# Shaping a minibinder for the chromophore lyase CpcS/CpeS

Let's begin with a phenylalanine. It sits on a strand of our target, the chromophore lyase CpcS/CpeS from an unclassified Synechococcus, where both helices of a 75-residue minibinder meet it.

Here is the target: MSDHPFPPEDPKTFLTLCAGEWMSLRSSFELSEGDDDWHASERGELKVSYDQGADQSVGRLEVVPPSGHASRLEFSADGRLAIQGGAQETTGLWRFWPDGSMELTLPQADGVVVQERIWFTRANLRLRSTTAVDGEGHPLQGSFCTDIRRVSKPAS

And here is our starting binder: NEAERVKKILIDIAELVAKKLIKDHPKLFKVDENGTVYLVGEDGEISEEEFDELVDEALEQQAKIFKEEIKKKLQ

Every structure and outcome here is computed rather than measured, with binding judged from predicted interfaces. Each candidate changes the binder and is compared with the running best, initially our starting design.

## Lys7Ile, Leu10Ser and Tyr38Ile

With isoleucine in place of Lys7, serine in place of Leu10 and isoleucine in place of Tyr38, predicted affinity falls. In the first helix, position 7 loses a salt bridge to target Glu103 and a hydrogen bond to Gln115, while Ser10 grazes less of the target. Ile38 still meets target Val151. We cannot apportion the blame, and we keep the start.

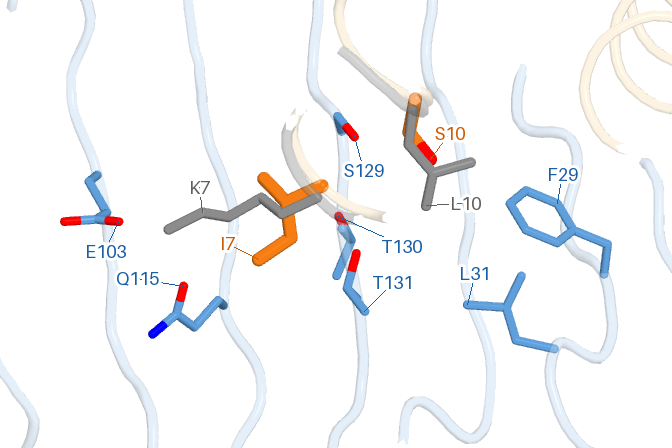
Isoleucine in place of Lys7 and serine in place of Leu10 near target Glu103, Gln115 and Ser129, with old side chains gray, new ones orange and target residues blue. Dashes in these pictures mark polar contacts in a single prediction; the description keeps to bonds found in a majority of the models.

## Ala3Met, Leu21Asn and Gln62Trp

Methionine in place of Ala3, asparagine in place of Leu21 and tryptophan in place of Gln62 score far below the running best and are dropped. From the second helix, Gln62 hydrogen-bonds to the target's Ser27, Thr146 and Leu25 backbone. Tryptophan's bulky ring loses those bonds, a plausible cause, though position 3 also leaves target Val133 and position 21 loses its faint contacts.

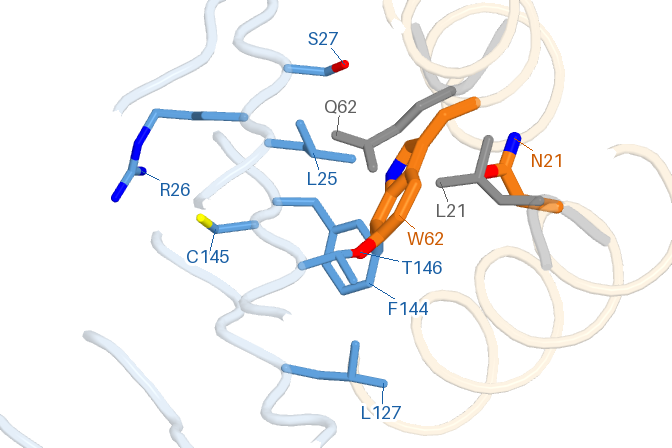
Tryptophan in place of Gln62 and asparagine in place of Leu21, near target Leu25, Ser27 and Thr146.

## Lys19Glu

Now put glutamate in place of Lys19, and predicted affinity rises. This first-helix lysine has no steady partner, whereas glutamate forms a salt bridge with target Arg122. A negative charge presumably suits that positive neighbor better. We carry Glu19 forward.

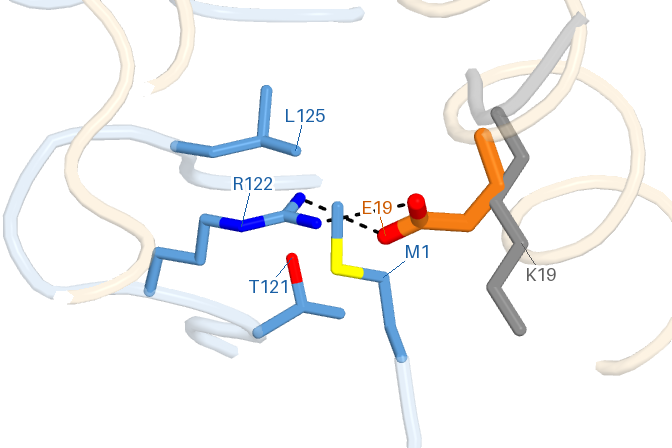
Glutamate in place of Lys19, near target Arg122.

## Leu21Trp, Phe29Tyr and Gly35Val

A candidate with tryptophan in place of Leu21, tyrosine in place of Phe29 and valine in place of Gly35 scores below the running best, so we discard it. Trp21 gains contact with target Leu25 and Ile148, while Tyr29 moves from Ile148 to Arg122 and Leu125. The binder's second strand loses backbone hydrogen bonds to target Arg122 and Asn124, perhaps because branched valine cannot adopt glycine's shape.

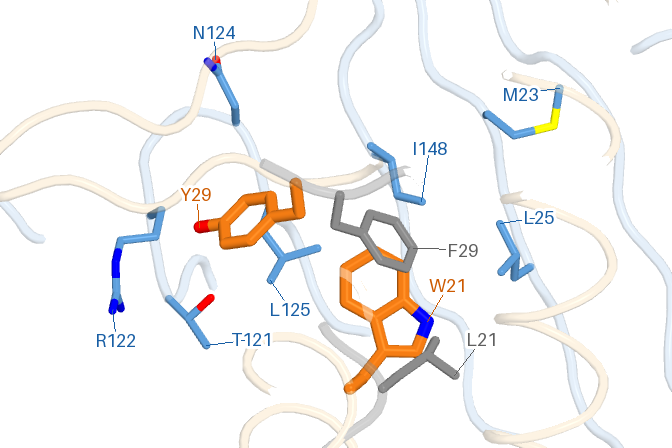
Tyrosine in place of Phe29 and tryptophan in place of Leu21, near target Arg122 and Ile148.

## Leu10Ile, Lys30Asp and Ile70Leu

With isoleucine in place of Leu10, aspartate in place of Lys30 and leucine in place of Ile70, predicted affinity rises, and we keep all three. On the first strand, position 30 goes from facing a like charge at target Lys153 to forming a salt bridge with it. Leu70 preserves contact with target Phe29, which Ile10 gives up. The charge reversal is an appealing explanation, but it isn't tested alone.

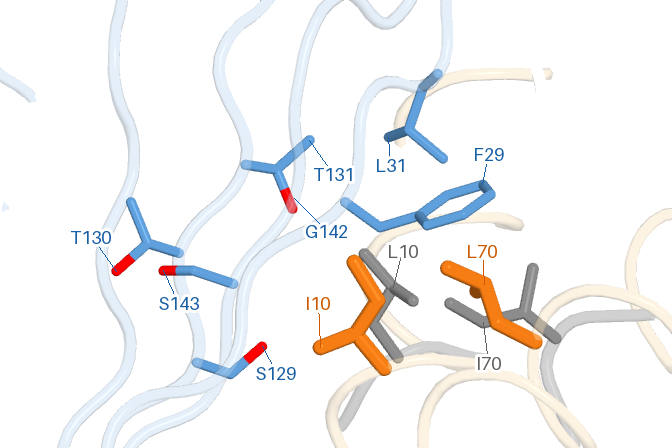
Isoleucine in place of Leu10 and leucine in place of Ile70, near target Phe29 and Leu31.

## Glu2Gln, Glu42Ala and Ala63Ile

Glutamine in place of Glu2, alanine in place of Glu42 and isoleucine in place of Ala63 leave predicted affinity about the same. Gln2 still rests against target Pro139. The binder's loop loses its salt bridge to target Arg150, while Ile63 settles against target His39 and Ser41. Gains and losses may cancel, and the running best stands.

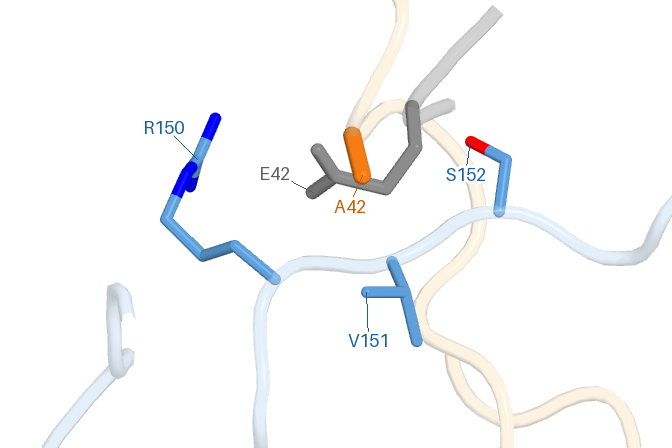
Alanine in place of binder Glu42, near target Arg150, Val151 and Ser152.

## Ile10Leu, Glu19Lys and Leu59Ile

Take leucine in place of Ile10, lysine in place of Glu19 and isoleucine in place of Leu59: this candidate scores about level and isn't kept. Ile59 holds leucine's partners and adds target Arg43, while Leu10 makes only glancing contacts. Notice that the bridge to target Arg122 disappears without a net penalty. Compensation is possible, but the contacts don't settle it.

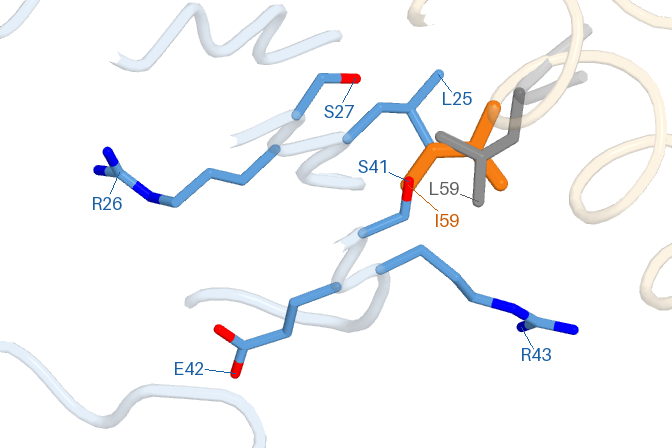
Isoleucine in place of Leu59, near target Leu25, Ser41 and Arg43.

## Lys7Tyr

Tyrosine in place of Lys7 makes little difference to predicted affinity. The salt bridge to target Glu103 becomes a hydrogen bond, and the ring lies against target Gln115, Arg117 and Thr131. Removing a positive charge near Arg117 may help offset the lost bridge. The running best is unchanged.

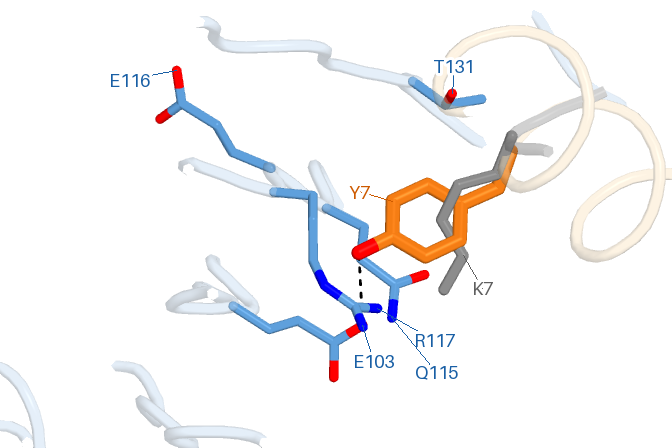
Tyrosine in place of Lys7, near target Glu103 and Arg117.

## Tyr38Arg, Gln62Arg and Lys71Gln

With arginine in place of both Tyr38 and Gln62, and glutamine in place of Lys71, predicted affinity holds steady. Arg38 gives up most of the contact along target Val151 to Pro154, and position 71 loses its bridge to target Asp37. Arg62, unlike tryptophan, preserves glutamine's hydrogen bonds, suggesting that a flexible donor suits this spot. We adopt none of these changes.

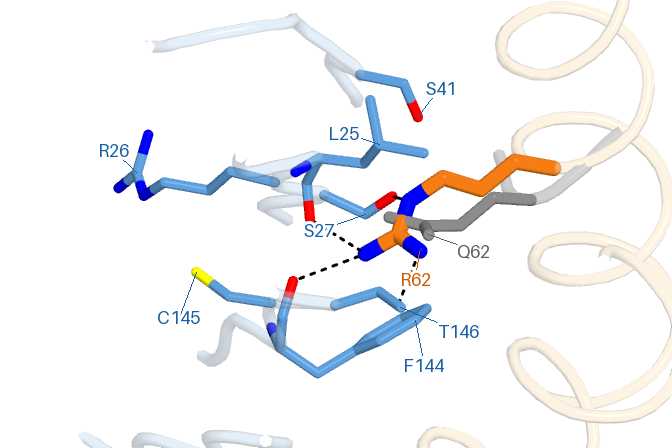
Arginine in place of Gln62, near target Leu25, Ser27 and Thr146.

## Glu19Met

Methionine in place of Glu19 scores about even with the running best, so glutamate stays. Methionine merely brushes target Arg122, and the salt bridge is gone. The earlier gain may therefore owe something to removing lysine, although lysine's return alongside other changes is tolerated too.

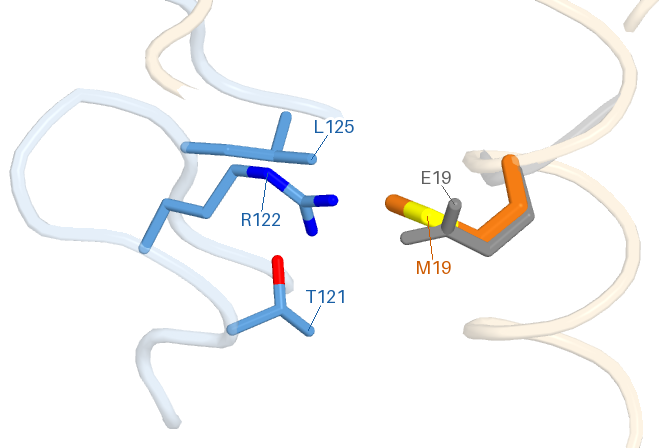
Methionine in place of Glu19, near target Thr121, Arg122 and Leu125.

## Glu15Leu

What about leucine in place of Glu15? Predicted affinity hardly moves. This first-helix position loses its hydrogen bond to target Trp119 but still lies against that residue, so covering the tryptophan may be enough. We retain glutamate.

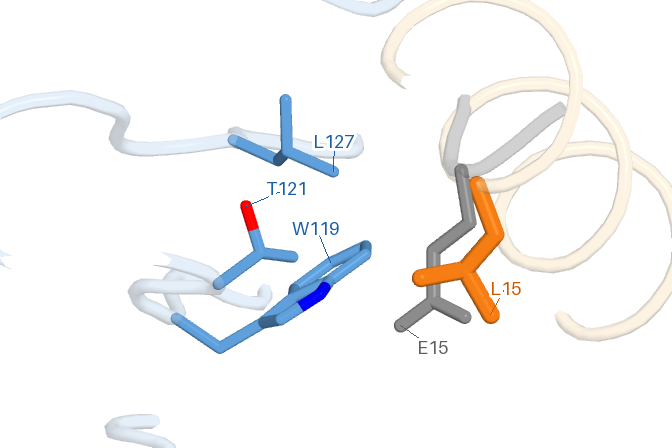
Leucine in place of Glu15, near target Trp119.

## Lys7Gly, Val17Ala and Phe29Tyr

Glycine in place of Lys7, alanine in place of Val17 and tyrosine in place of Phe29 score above the running best, and all go forward. Glycine sheds both the bridge to target Glu103 and the like charge near Arg117. Ala17 stays on target Phe144, now joined by binder Ile10 and Ile13, and Tyr29 stays on target Ile148. Glycine usually destabilizes helices, but smaller side chains may let this one settle closer. No single change can claim the credit.

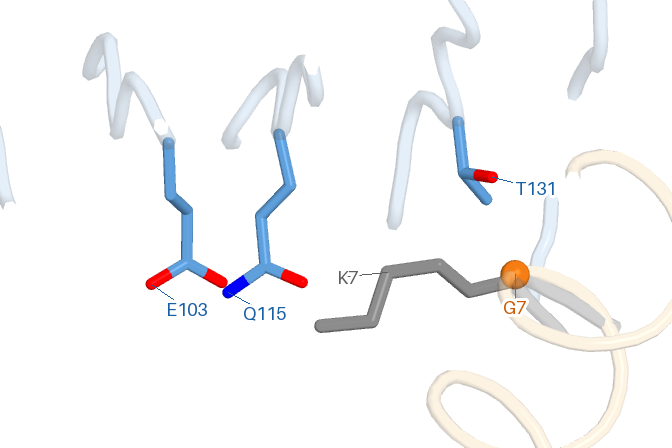
Glycine in place of Lys7, near target Glu103, Gln115 and Thr131.

## Leu21Val, Ala58Leu and Leu70Phe

With valine in place of Leu21, leucine in place of Ala58 and phenylalanine in place of Leu70, predicted affinity falls sharply. Val21 has no steady partner, Leu58 reaches target Leu25, and Phe70 leaves target Phe29 for Leu31 and Trp38. Binder Gly35 also loses its backbone bond to target Arg122. Added bulk on the second helix may disturb the wider fit, and we set this candidate aside.

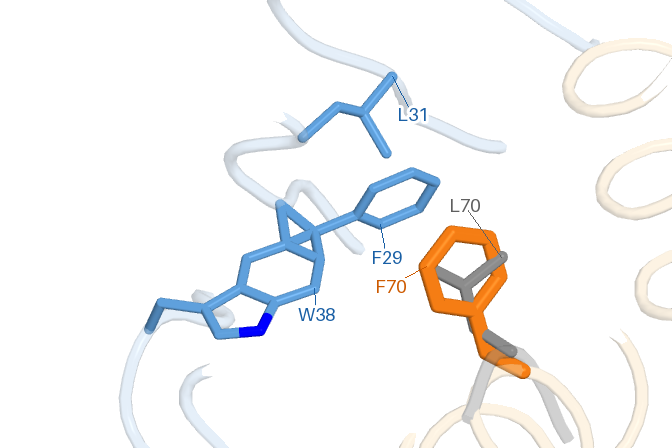
Phenylalanine in place of Leu70, near target Phe29, Leu31 and Trp38.

## Phe66Met

Methionine in place of Phe66 leaves predicted affinity essentially unchanged. In the second helix, it keeps the ring's contacts with target Ser27, Phe29 and Phe144, loses Ser28, Gly142 and Ser143, and adds His39. A flexible hydrophobic side chain apparently serves about as well. Phe66 stays.

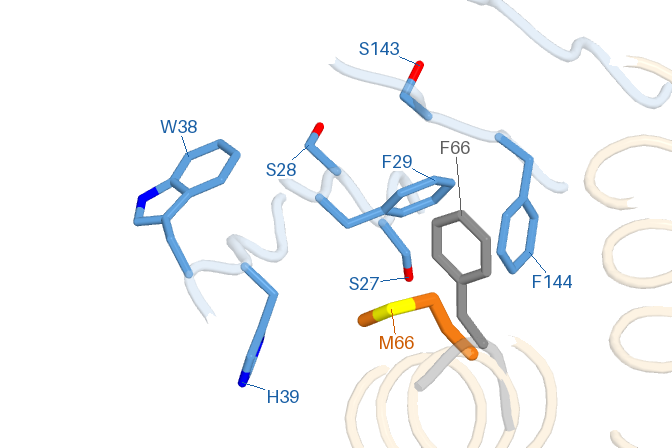
Methionine in place of Phe66, near target Phe29 and Phe144.

## Gly35Tyr, Tyr38Phe and Phe66Arg

Put tyrosine in place of Gly35, phenylalanine in place of Tyr38 and arginine in place of Phe66, and the candidate scores far below the running best. The binder shifts on the target. Position 35 loses its backbone bond to target Arg122, Phe38 retains only target Pro154, and Arg66 leaves target Phe29 to bond with binder Gln62's usual partners. Charge in a hydrophobic patch and bulk at the glycine could both contribute. We keep none of it.

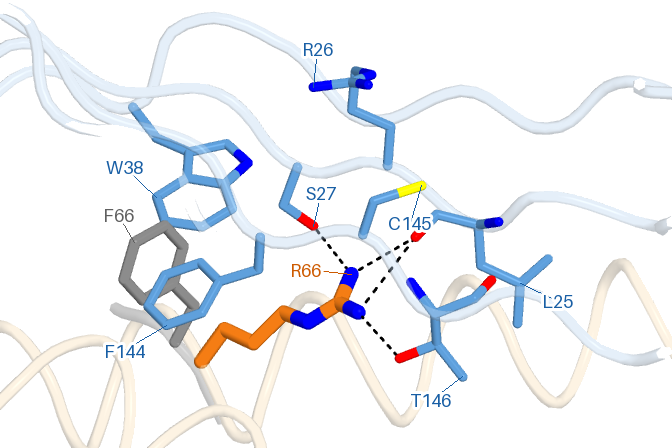
Arginine in place of Phe66, near target Ser27, Phe144 and Thr146.

## Val6Leu

Leucine in place of Val6 scores on a par with the running best. Near the start of the first helix, the longer side chain keeps target Pro139 and also reaches Thr131. That extra contact brings no evident benefit, so valine remains.

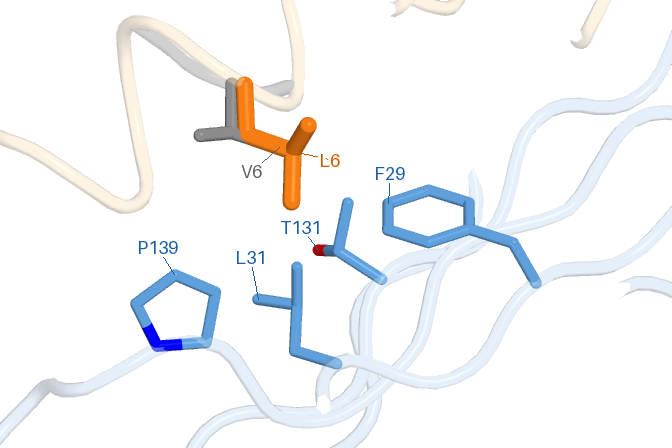
Leucine in place of Val6, near target Thr131 and Pro139.

## Asp32His

With histidine in place of Asp32, predicted affinity stays roughly where it is. From the first strand, histidine leans on target Lys153, which aspartate only skims, but binder Val37 loses packing against target Asn124 and Ile148. The trade may be even, and we keep aspartate.

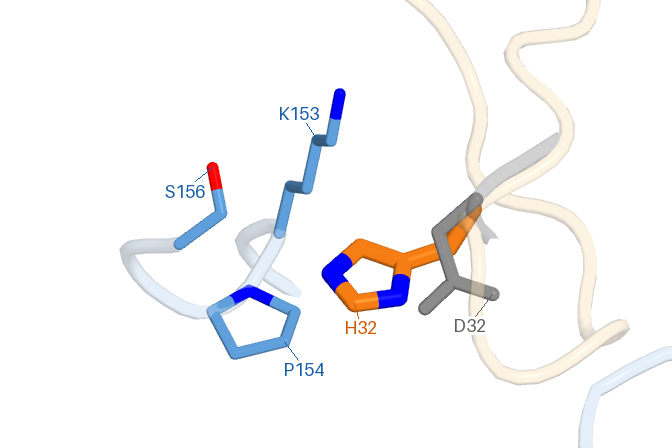
Histidine in place of Asp32, near target Lys153 and Pro154.

## What this target wants

Our overall best carries Gly7, Ile10, Ala17, Glu19, Tyr29, Asp30 and Leu70. It scores far above the start, and its interface is predicted with confidence.

Here is its sequence: NEAERVGKIIIDIAELAAEKLIKDHPKLYDVDENGTVYLVGEDGEISEEEFDELVDEALEQQAKIFKEELKKKLQ

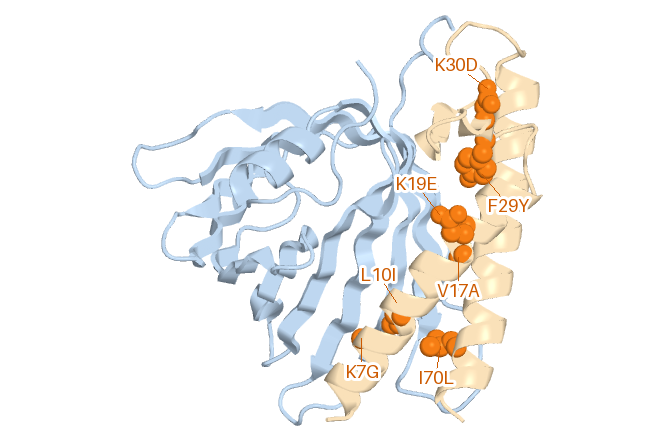
The whole final complex, with the target pale blue, the binder pale orange and side chains that differ from the start as orange spheres.

So what do the predictions favor? Along the binder's first helix, they favor a compact, largely nonpolar face. Ile10, Ile13, Ala14 and Ala17 gather around target Phe144, while Ile11 and Glu15 cover target Trp119. Small residues at 7 and 17 do well in combination with Tyr29.

On the second helix, they favor a flexible hydrogen-bond donor at 62, glutamine or arginine, and a hydrophobic residue at 66, phenylalanine or methionine. Leucine or isoleucine fits at 59 and 70, against target Leu25 and Phe29 respectively.

Around that core, they favor acidic residues facing positive charges: binder Glu19 near target Arg122, and binder Asp30 near target Lys153, though neither bridge appears indispensable. Binder Asp52 and Asp56 also pair with target Arg43, but are never varied.

Finally, the predictions caution against replacing Gly35, whose backbone bonds to target Arg122, and against replacing Leu21, adding bulk at 58 and 70, or introducing Ser10, Trp62 or Arg66. Each warning comes from changes made in groups, so treat these as suspects to test individually.